# Redesigning a minibinder for a halobacterial helix-turn-helix protein

The target was a helix-turn-helix domain-containing protein from Halobacteria.

Target sequence: MSVEVDPAEVLGLLYDEYARSILMRTSSKPMSADQLADACDASISTVYRRVDELEELGLIHGEEQYDPNGDHYRTFEAVVDHVGIDIEDGDLSVTMSRSENRADRFTRAWENLREDE

Starting binder: MEYKVDRRLSLELDLPDGGYYELIIERTDSGMHIYFRSNDDKPVVRKVDEVEGEEAMAAFIEFILRRIQ

Co-folded model of the target and the binder:
């Protein structure tokens, strides 16, 4: 599903090195803000600002998780598949497509395969 | 023969003269690959590490930004 968004916001965010690093790292697996701060060599506050911006634009998805010690934390996973930029006569438009819960669907399919043991 | 694509991100730029550029970043069982396409040219493919992938994305974004200025 393609979503049209503010082109300046999307391009400005993708130009930010921390936003790019977060997007790239969360494309391989869900990661918490603490894990991202460590992986990106960034402060936790920097990570939170960038994930908030990325999530607002629909580039990543945050999900609540529960660890065995009862703590709640969020993990973030890239969900954008495509960013299209069109330039026409000084006009700029950006469209984005994302997997509809692709990570969730992959996990469910994997769980179903394991149940067939 | 065939590898599994775990995640894929593509960035595409369409220009009014019909120009077309696309950067595709794929994570697979064999690692990360980037593909660069320009109009009808065959894609140039390269296996990269995380830093190289981030740099390729940054370079493509900068290319886009130069075209809108």
């Amino acid at each position: 599903m393609s979503v049209e968004v503010d082109p300046a916001e999307v391009l400005g965010l993708l130009y930010d090195e921390y936003a790019r690093s977060i997007l790239m790292r969360t494309s391989s697996k869900p990661m918490s803000a603490d894990q991202l701060a460590d992986a990106c060599d960034a402060s936790i506050s920097t990570v939170y600002r960038r994930v908030d911006e990325l999530e607002e634009l629909g580039l990543i998805h945050g999900e609540e998780q529960y660890d065995p010690n009862g703590d709640h934390y969020r993990t973030f996973e890239a969900v954008v598949d495509h960013v299209g930029i069109d330039i026409e006569d000084g006009d700029l438009s950006v469209t984005m497509s994302r997997s509809e819960n692709r990570a969730d669907r992959f996990t469910r399919a994997w769980e179903n395969l394991r149940e067939d043991e | 023969m065939e590898y599994k694509v775990d995640r894929r991100l593509s960035l595409e730029l369409d220009l009014p003269d019909g120009g077309y550029y696309e950067l595709i970043i794929e994570r697979t069982d064999s690692g990360m690959h980037i593909y660069f396409r320009s109009n009808d040219d065959k894609p140039v493919v390269r296996k990269v590490d995380e830093v190289e992938g981030e740099e390729a994305m940054a370079a493509f974004i900068e290319f886009i930004l130069r075209r809108i200025q």

All structures and binding effects here were computed rather than measured, so they may be mistaken.

## Step 1: p.Leu11Trp

Leu11, on the binder's first strand, rested against the target's Val83. Here's the takeaway for p.Leu11Trp: predicted binding deteriorated sharply. The variant had no reliable pose, perhaps because tryptophan's large ring did not fit a space suited to leucine.

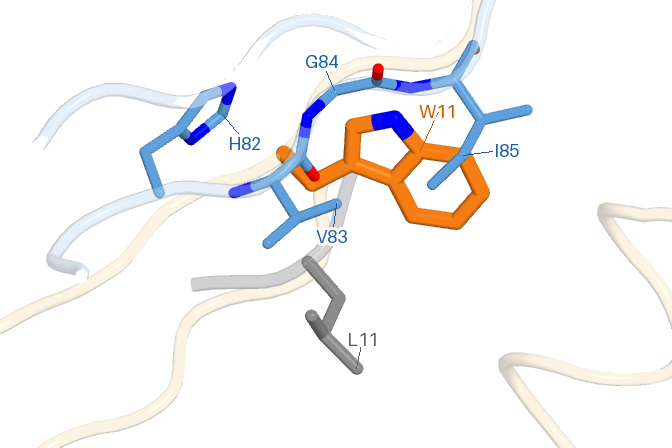
The p.Leu11Trp variant laid onto the earlier pose near target His82, Val83, Gly84 and Ile85, with the old side chain gray, the new one orange and target residues blue. Dashes in these pictures mark polar contacts in a single prediction; the text counts only contacts that most of the models share.

## Step 2: p.Arg27Phe

Arg27, on the binder's second strand, hydrogen-bonded to the target's Ser27 and Met24 backbone and touched its Ser28. For the p.Arg27Phe variant, predicted affinity rose, making it the working design.

Phenylalanine packed against all three residues, suggesting that this helical patch preferred a broad nonpolar face to hydrogen bonds. The pose also shifted, and binder Glu54 gained a salt bridge to target Arg25.

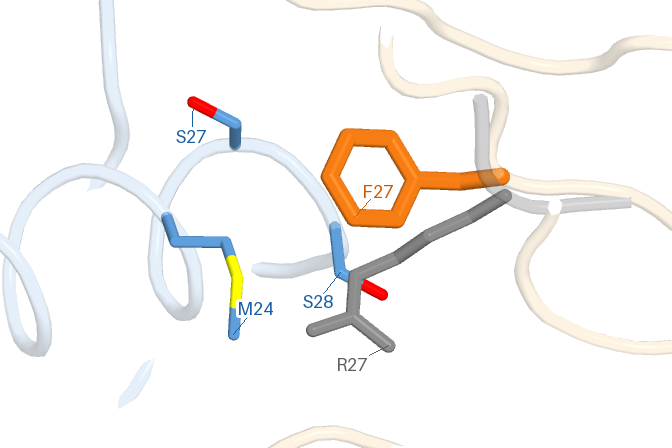
p.Arg27Phe beside target Met24, Ser27 and Ser28, with the old binder laid onto the new pose.

## Step 3: p.Met1Ser

The binder's Met1 only grazed target Arg108, Ala109 and Trp110. p.Met1Ser left a much weaker predicted binder, with no dependable pose. Such faint contacts did not explain so large a loss.

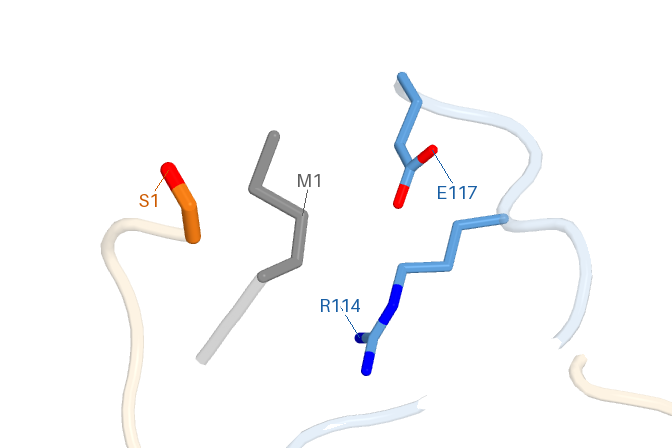
The p.Met1Ser variant laid onto the earlier pose, with target Arg114 and Glu117.

## Step 4: p.Glu2Asp

Next along the binder's first strand, Glu2 brushed target Arg108. With p.Glu2Asp, predicted affinity was maintained. The shorter acid made no lasting target contact, but there had probably been little to lose. The working design kept Glu2.

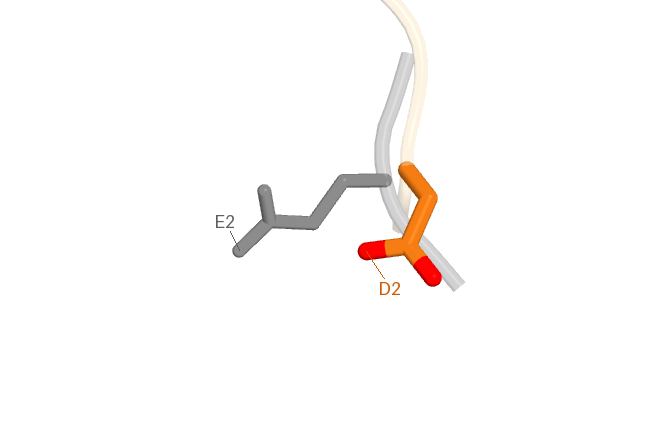
p.Glu2Asp with the old binder laid onto the new pose and no target residue close enough to draw.

## Step 5: p.Ile24Val, p.Lys42Val and p.Ala58Lys

In the binder, second-strand Ile24 and loop residue Lys42 had no steady target contacts, while Ala58 on the helix touched target Arg20. Against the working design, this variant won on predicted affinity, and all three substitutions were kept.

Neither valine engaged the target, but Lys58 lay against its Tyr15 and Arg20. Binder Glu62 gained a hydrogen bond to that tyrosine, and binder Asp6 a salt bridge to target Arg105. Lysine's long hydrocarbon stem may have covered more surface, though its contribution was not isolated.

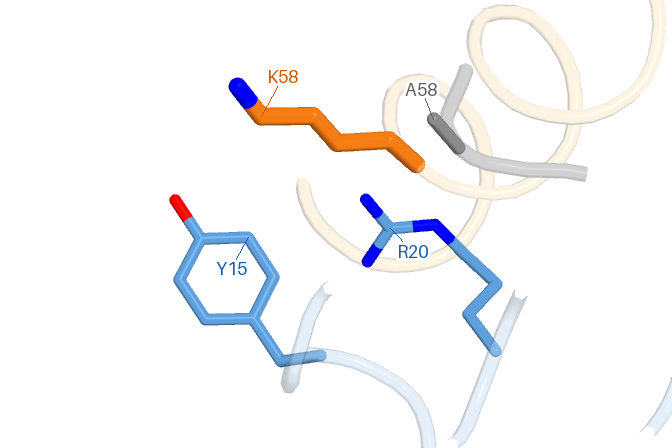
p.Ala58Lys beside target Tyr15 and Arg20.

## Step 6: p.Glu12Leu, p.Val45Ala and p.Ile64Lys

Binder Glu12 hydrogen-bonded to target His82 and paired its backbone with target Val83 and Ile85. The binder's loop residue Val45 skimmed target Arg108, and its helical Ile64 packed against target Leu11 and Ile85. The takeaway for this trio: predicted binding deteriorated badly.

No convincing pose emerged. Losing a polar partner for the histidine or pushing a charge into a greasy contact could each have been responsible.

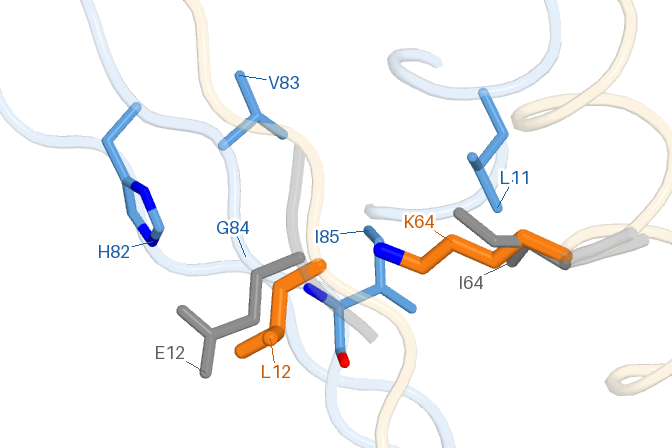
p.Glu12Leu and p.Ile64Lys laid onto the earlier pose, near target Leu11, His82, Val83, Gly84 and Ile85.

## Step 7: p.Asp6Pro, p.Leu11Met and p.Glu54Arg

On the binder's first strand, Asp6 formed a salt bridge with target Arg105, and Leu11 met target Val83. On its helix, Glu54 touched target Met24 and formed a salt bridge with target Arg20. For this variant, predicted affinity fell steeply.

The pose moved. Pro6 made no steady contact, Met11 only brushed target Val83 and Ile85, and Arg54 sat close to the like-charged target Arg25. Binder Val5 also lost its backbone pairing with target Phe106. Charge repulsion, looser packing and proline's disruption of a strand were all plausible causes.

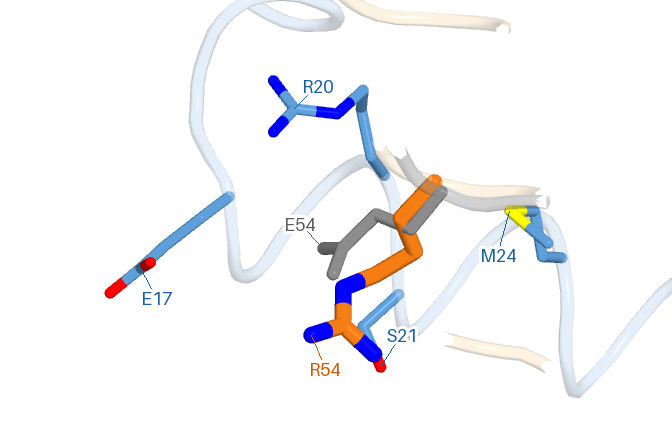
p.Glu54Arg among target Glu17, Arg20, Ser21 and Met24.

## Step 8: p.Arg7Lys, p.Leu13Val and p.Glu26Lys

Binder Arg7 hydrogen-bonded to the backbones of target Ser27 and Ala78 and formed a salt bridge with target Glu77. Binder Leu13 lay against target Ile85 and Ile87, while second-strand Glu26 paired with the charge of target Arg108. These substitutions left a far weaker predicted binder.

In a shifted pose, Val13 kept both isoleucine contacts, but Lys7 moved to target Met24 and Arg25, and Lys26 to target Trp110. Reversing the charge opposite the target's Arg108 was a reasonable but unproven suspect.

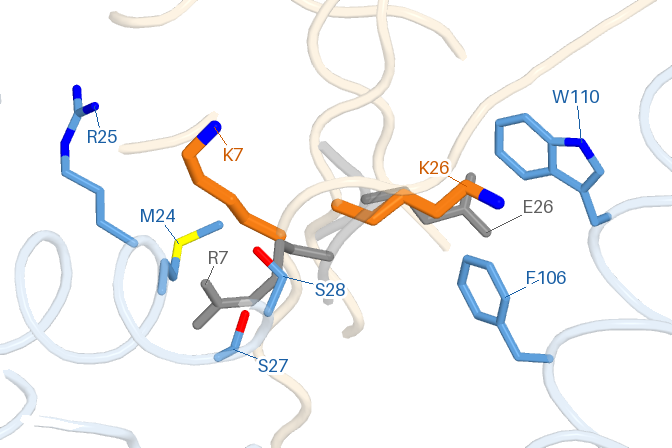
p.Arg7Lys and p.Glu26Lys with target Met24, Arg25, Ser27, Ser28, Phe106 and Trp110, the old binder laid onto the new pose.

## Step 9: p.Glu12Asp

Binder Glu12 reached target His82 with its side chain while its backbone paired with target Val83 and Ile85. With p.Glu12Asp, predicted affinity worsened greatly, and no trustworthy pose remained.

Charge alone was evidently insufficient. Aspartate is one carbon shorter and less comfortable in strands, so it may have missed the histidine or unsettled the pairing.

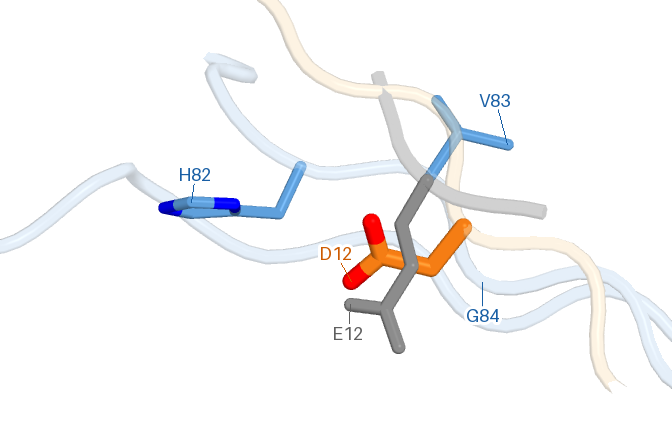
p.Glu12Asp near target His82, Val83 and Gly84.

## Step 10: p.Asp14Leu and p.Tyr35His

Binder Asp14 made backbone hydrogen bonds with target Ile85 and Ile87 and touched target Asp86. Tyr35, on the binder's third strand, had no steady target contact. Against the working design, the variant tied on predicted affinity and was not adopted.

Leu14 preserved those contacts, suggesting that the backbone mattered most here, and His35 stayed clear of the target. Binder Tyr3 and Val5 lost their contacts with target Arg108 and Phe106, respectively, without an evident net cost.

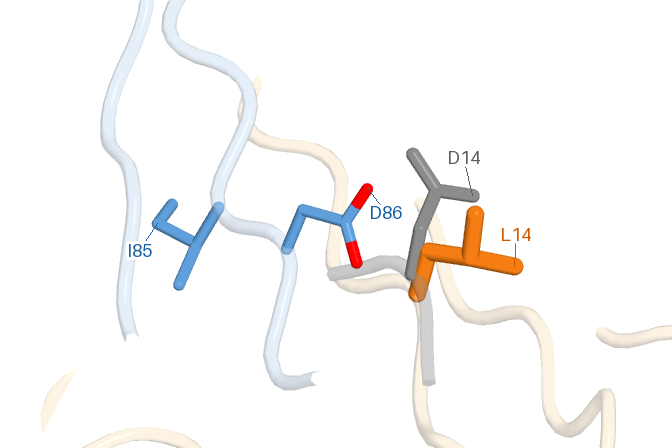
p.Asp14Leu beside target Ile85 and Asp86.

## Step 11: p.Val45Pro and p.Met57Ile

The binder's Val45 made glancing contact with target Arg108, and Met57 on its helix leaned on target Arg20 and Met24. Here's the takeaway for the pair: predicted binding improved, and both entered the working design.

Ile57 kept the same partners. Pro45 packed against target Arg108 and Trp110, and neighbouring binder Val44 also reached that tryptophan. Proline may have stiffened the loop and offered its ring to the aromatic surface, but neither substitution was tried alone.

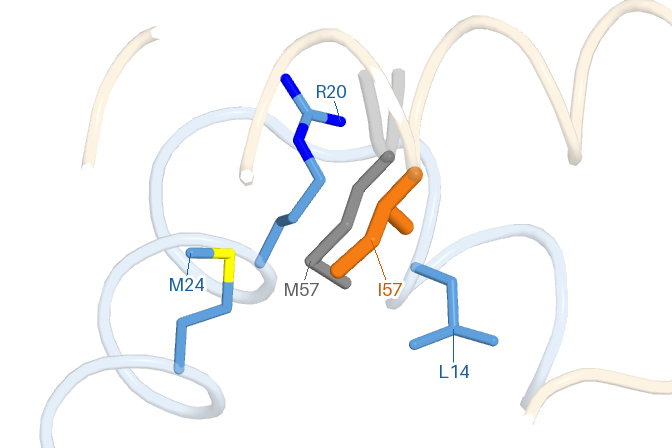
p.Met57Ile among target Leu14, Arg20 and Met24.

## Step 12: p.Arg7Lys and p.Phe36His

Binder Arg7 now touched target Ser27 and hydrogen-bonded to target Asn101 and the Ala78 backbone. Phe36, on the binder's third strand, made no consistent target contact. For this variant, predicted affinity dropped far below that of the working design.

Lys7 touched target Ser27 and Ala78 and formed a salt bridge with target Glu77. The pose shifted, however, and binder Tyr3 lost its pairing with target Arg108. His36 made no steady target contact either, so any harm from it was probably indirect, perhaps through the binder's own fold.

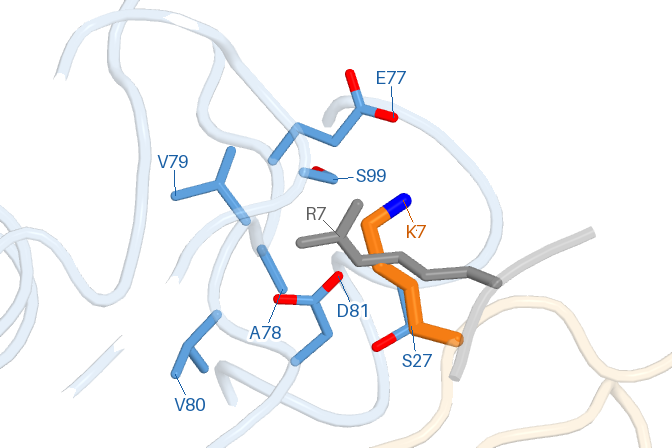
p.Arg7Lys with target Ser27, Glu77, Ala78, Val79, Val80, Asp81 and Ser99.

## Step 13: p.Glu50Leu

Glu50, on the binder's helix, lay against target Arg25. p.Glu50Leu left an about equally good predicted binder and was not carried forward. Leucine touched both target Arg25 and Met24, so added nonpolar contact may have offset losing an acid near the arginine.

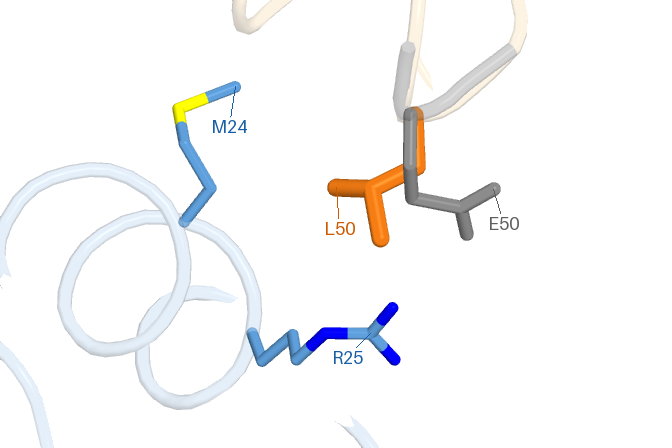
p.Glu50Leu beside target Met24 and Arg25.

## Step 14: p.Asp14Arg, p.Val44Glu and p.Arg67Lys

Binder Asp14 paired its backbone with target Ile85 and Ile87, loop residue Val44 touched target Trp110, and helical Arg67 grazed target Ile87. With these three substitutions, predicted affinity was maintained, and the working design stood.

Arg14 kept the pairing and added a salt bridge to target Asp86, Glu44 lost the tryptophan contact, and Lys67 remained peripheral. The effects may have been small or may have cancelled.

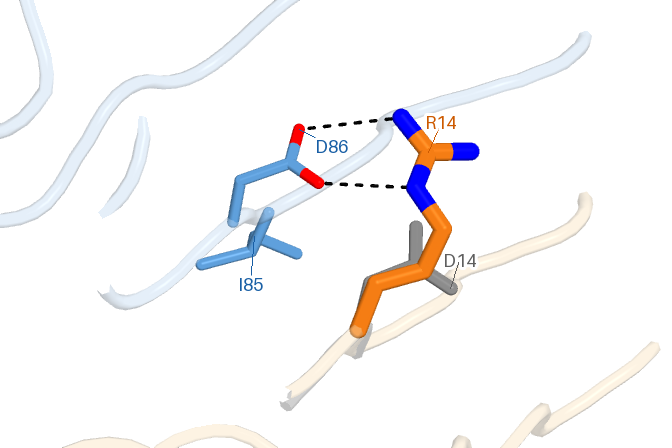
p.Asp14Arg beside target Ile85 and Asp86.

## Step 15: p.Arg7Lys and p.Asp14Arg

Binder Arg7 contacted target Ser27, Ala78 and Asn101, while binder Asp14 paired with the target's strand at Ile85 and Ile87. Against the working design, this combination tied on predicted affinity and was set aside.

Lys7 kept the serine and alanine contacts but not the asparagine, and Arg14 again bridged to target Asp86 without a net gain. Lysine could therefore be tolerated at position 7, which cast suspicion on its companion substitutions in steps 8 and 12.

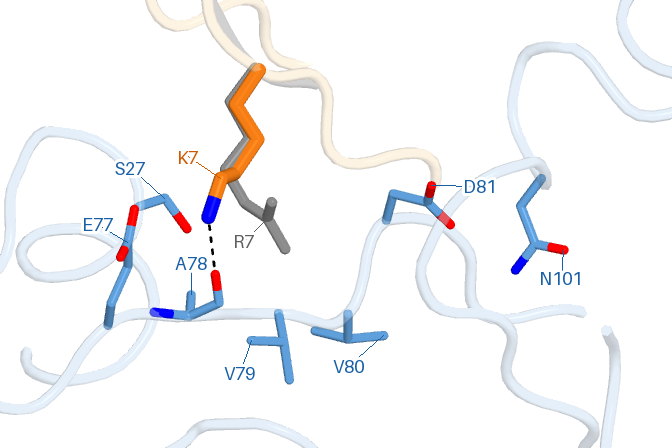
p.Arg7Lys with target Ser27, Glu77, Ala78, Val79, Val80, Asp81 and Asn101.

## Step 16: p.Glu26Asp

Binder Glu26 packed against target Arg108 and formed a salt bridge with it. The takeaway for p.Glu26Asp: predicted binding deteriorated.

Asp26 made no steady target contact. Binder Tyr3 also lost its hold on target Arg108, and binder Glu2 its contact with target Thr107. The site appeared to need both a negative charge and glutamate's reach, consistent with step 8.

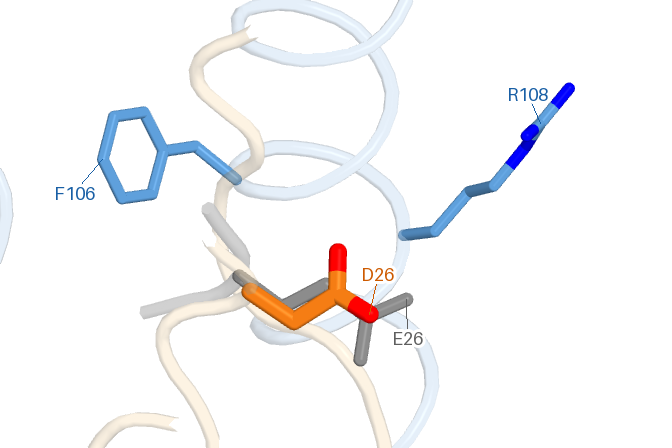
p.Glu26Asp near target Phe106 and Arg108.

## Step 17: p.Leu11Thr, p.Glu54Met and p.Ile61Phe

Binder Leu11 sat against target Val83. On the binder's helix, Glu54 hydrogen-bonded to target Ser21 and, through backbone, Arg20, while Ile61 packed against target Leu14 and Tyr15. For this variant, predicted affinity fell dramatically.

No credible pose was found. Threonine may have underfilled its site, methionine could not replace glutamate's polar group, and phenylalanine may have been too bulky. Their effects could not be separated.

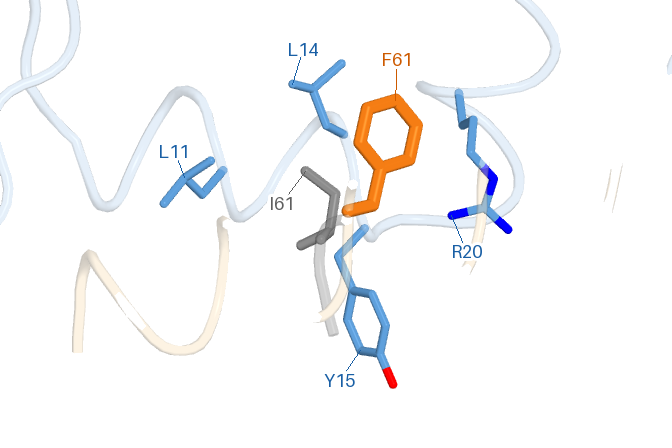
p.Ile61Phe laid onto the earlier pose, near target Leu11, Leu14, Tyr15 and Arg20.

## What this target wants from a binder

The best design came from step 11 and carried p.Ile24Val, p.Arg27Phe, p.Lys42Val, p.Val45Pro, p.Met57Ile and p.Ala58Lys. It was predicted to bind far better than the starting design, with a confidently modelled interface.

Final binder: MEYKVDRRLSLELDLPDGGYYELVIEFTDSGMHIYFRSNDDVPVPRKVDEVEGEEAIKAFIEFILRRIQ

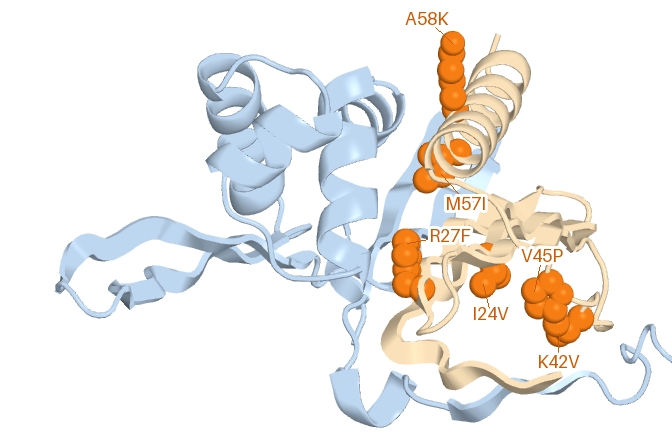
The final complex, with the target pale blue, the binder pale orange and side chains that differ from the start as orange spheres.

The predictions favored a long first strand pairing with two target segments: binder positions 1, 3 and 5 with Trp110, Arg108 and Phe106, and positions 10, 12 and 14 with the stretch from Asp81 to Ile87. Along that strand, they favored keeping Met1, Leu11 for nonpolar packing on target Val83, and Glu12 beside target His82.

On the binder's second strand, they favored a long acid at 26 for target Arg108 and an aromatic ring at 27 for target Met24, Ser27 and Ser28. The preferred binder helix placed nonpolar residues at 57, 61, 64 and 68 against target Met24, Leu14, Ile85 and Ile87, respectively, with Glu54 bonding to target Ser21. Binder Pro45, Ile57 and Lys58 were favored only as members of groups, while positions 2, 14 and 50 tolerated the changes tried.

The predictions argued most directly against tryptophan at binder position 11, serine at 1, and shortening the glutamates at 12 or 26. More tentatively, they discouraged proline at 6, histidine at 36, and positive charges at 26, 54 or 64.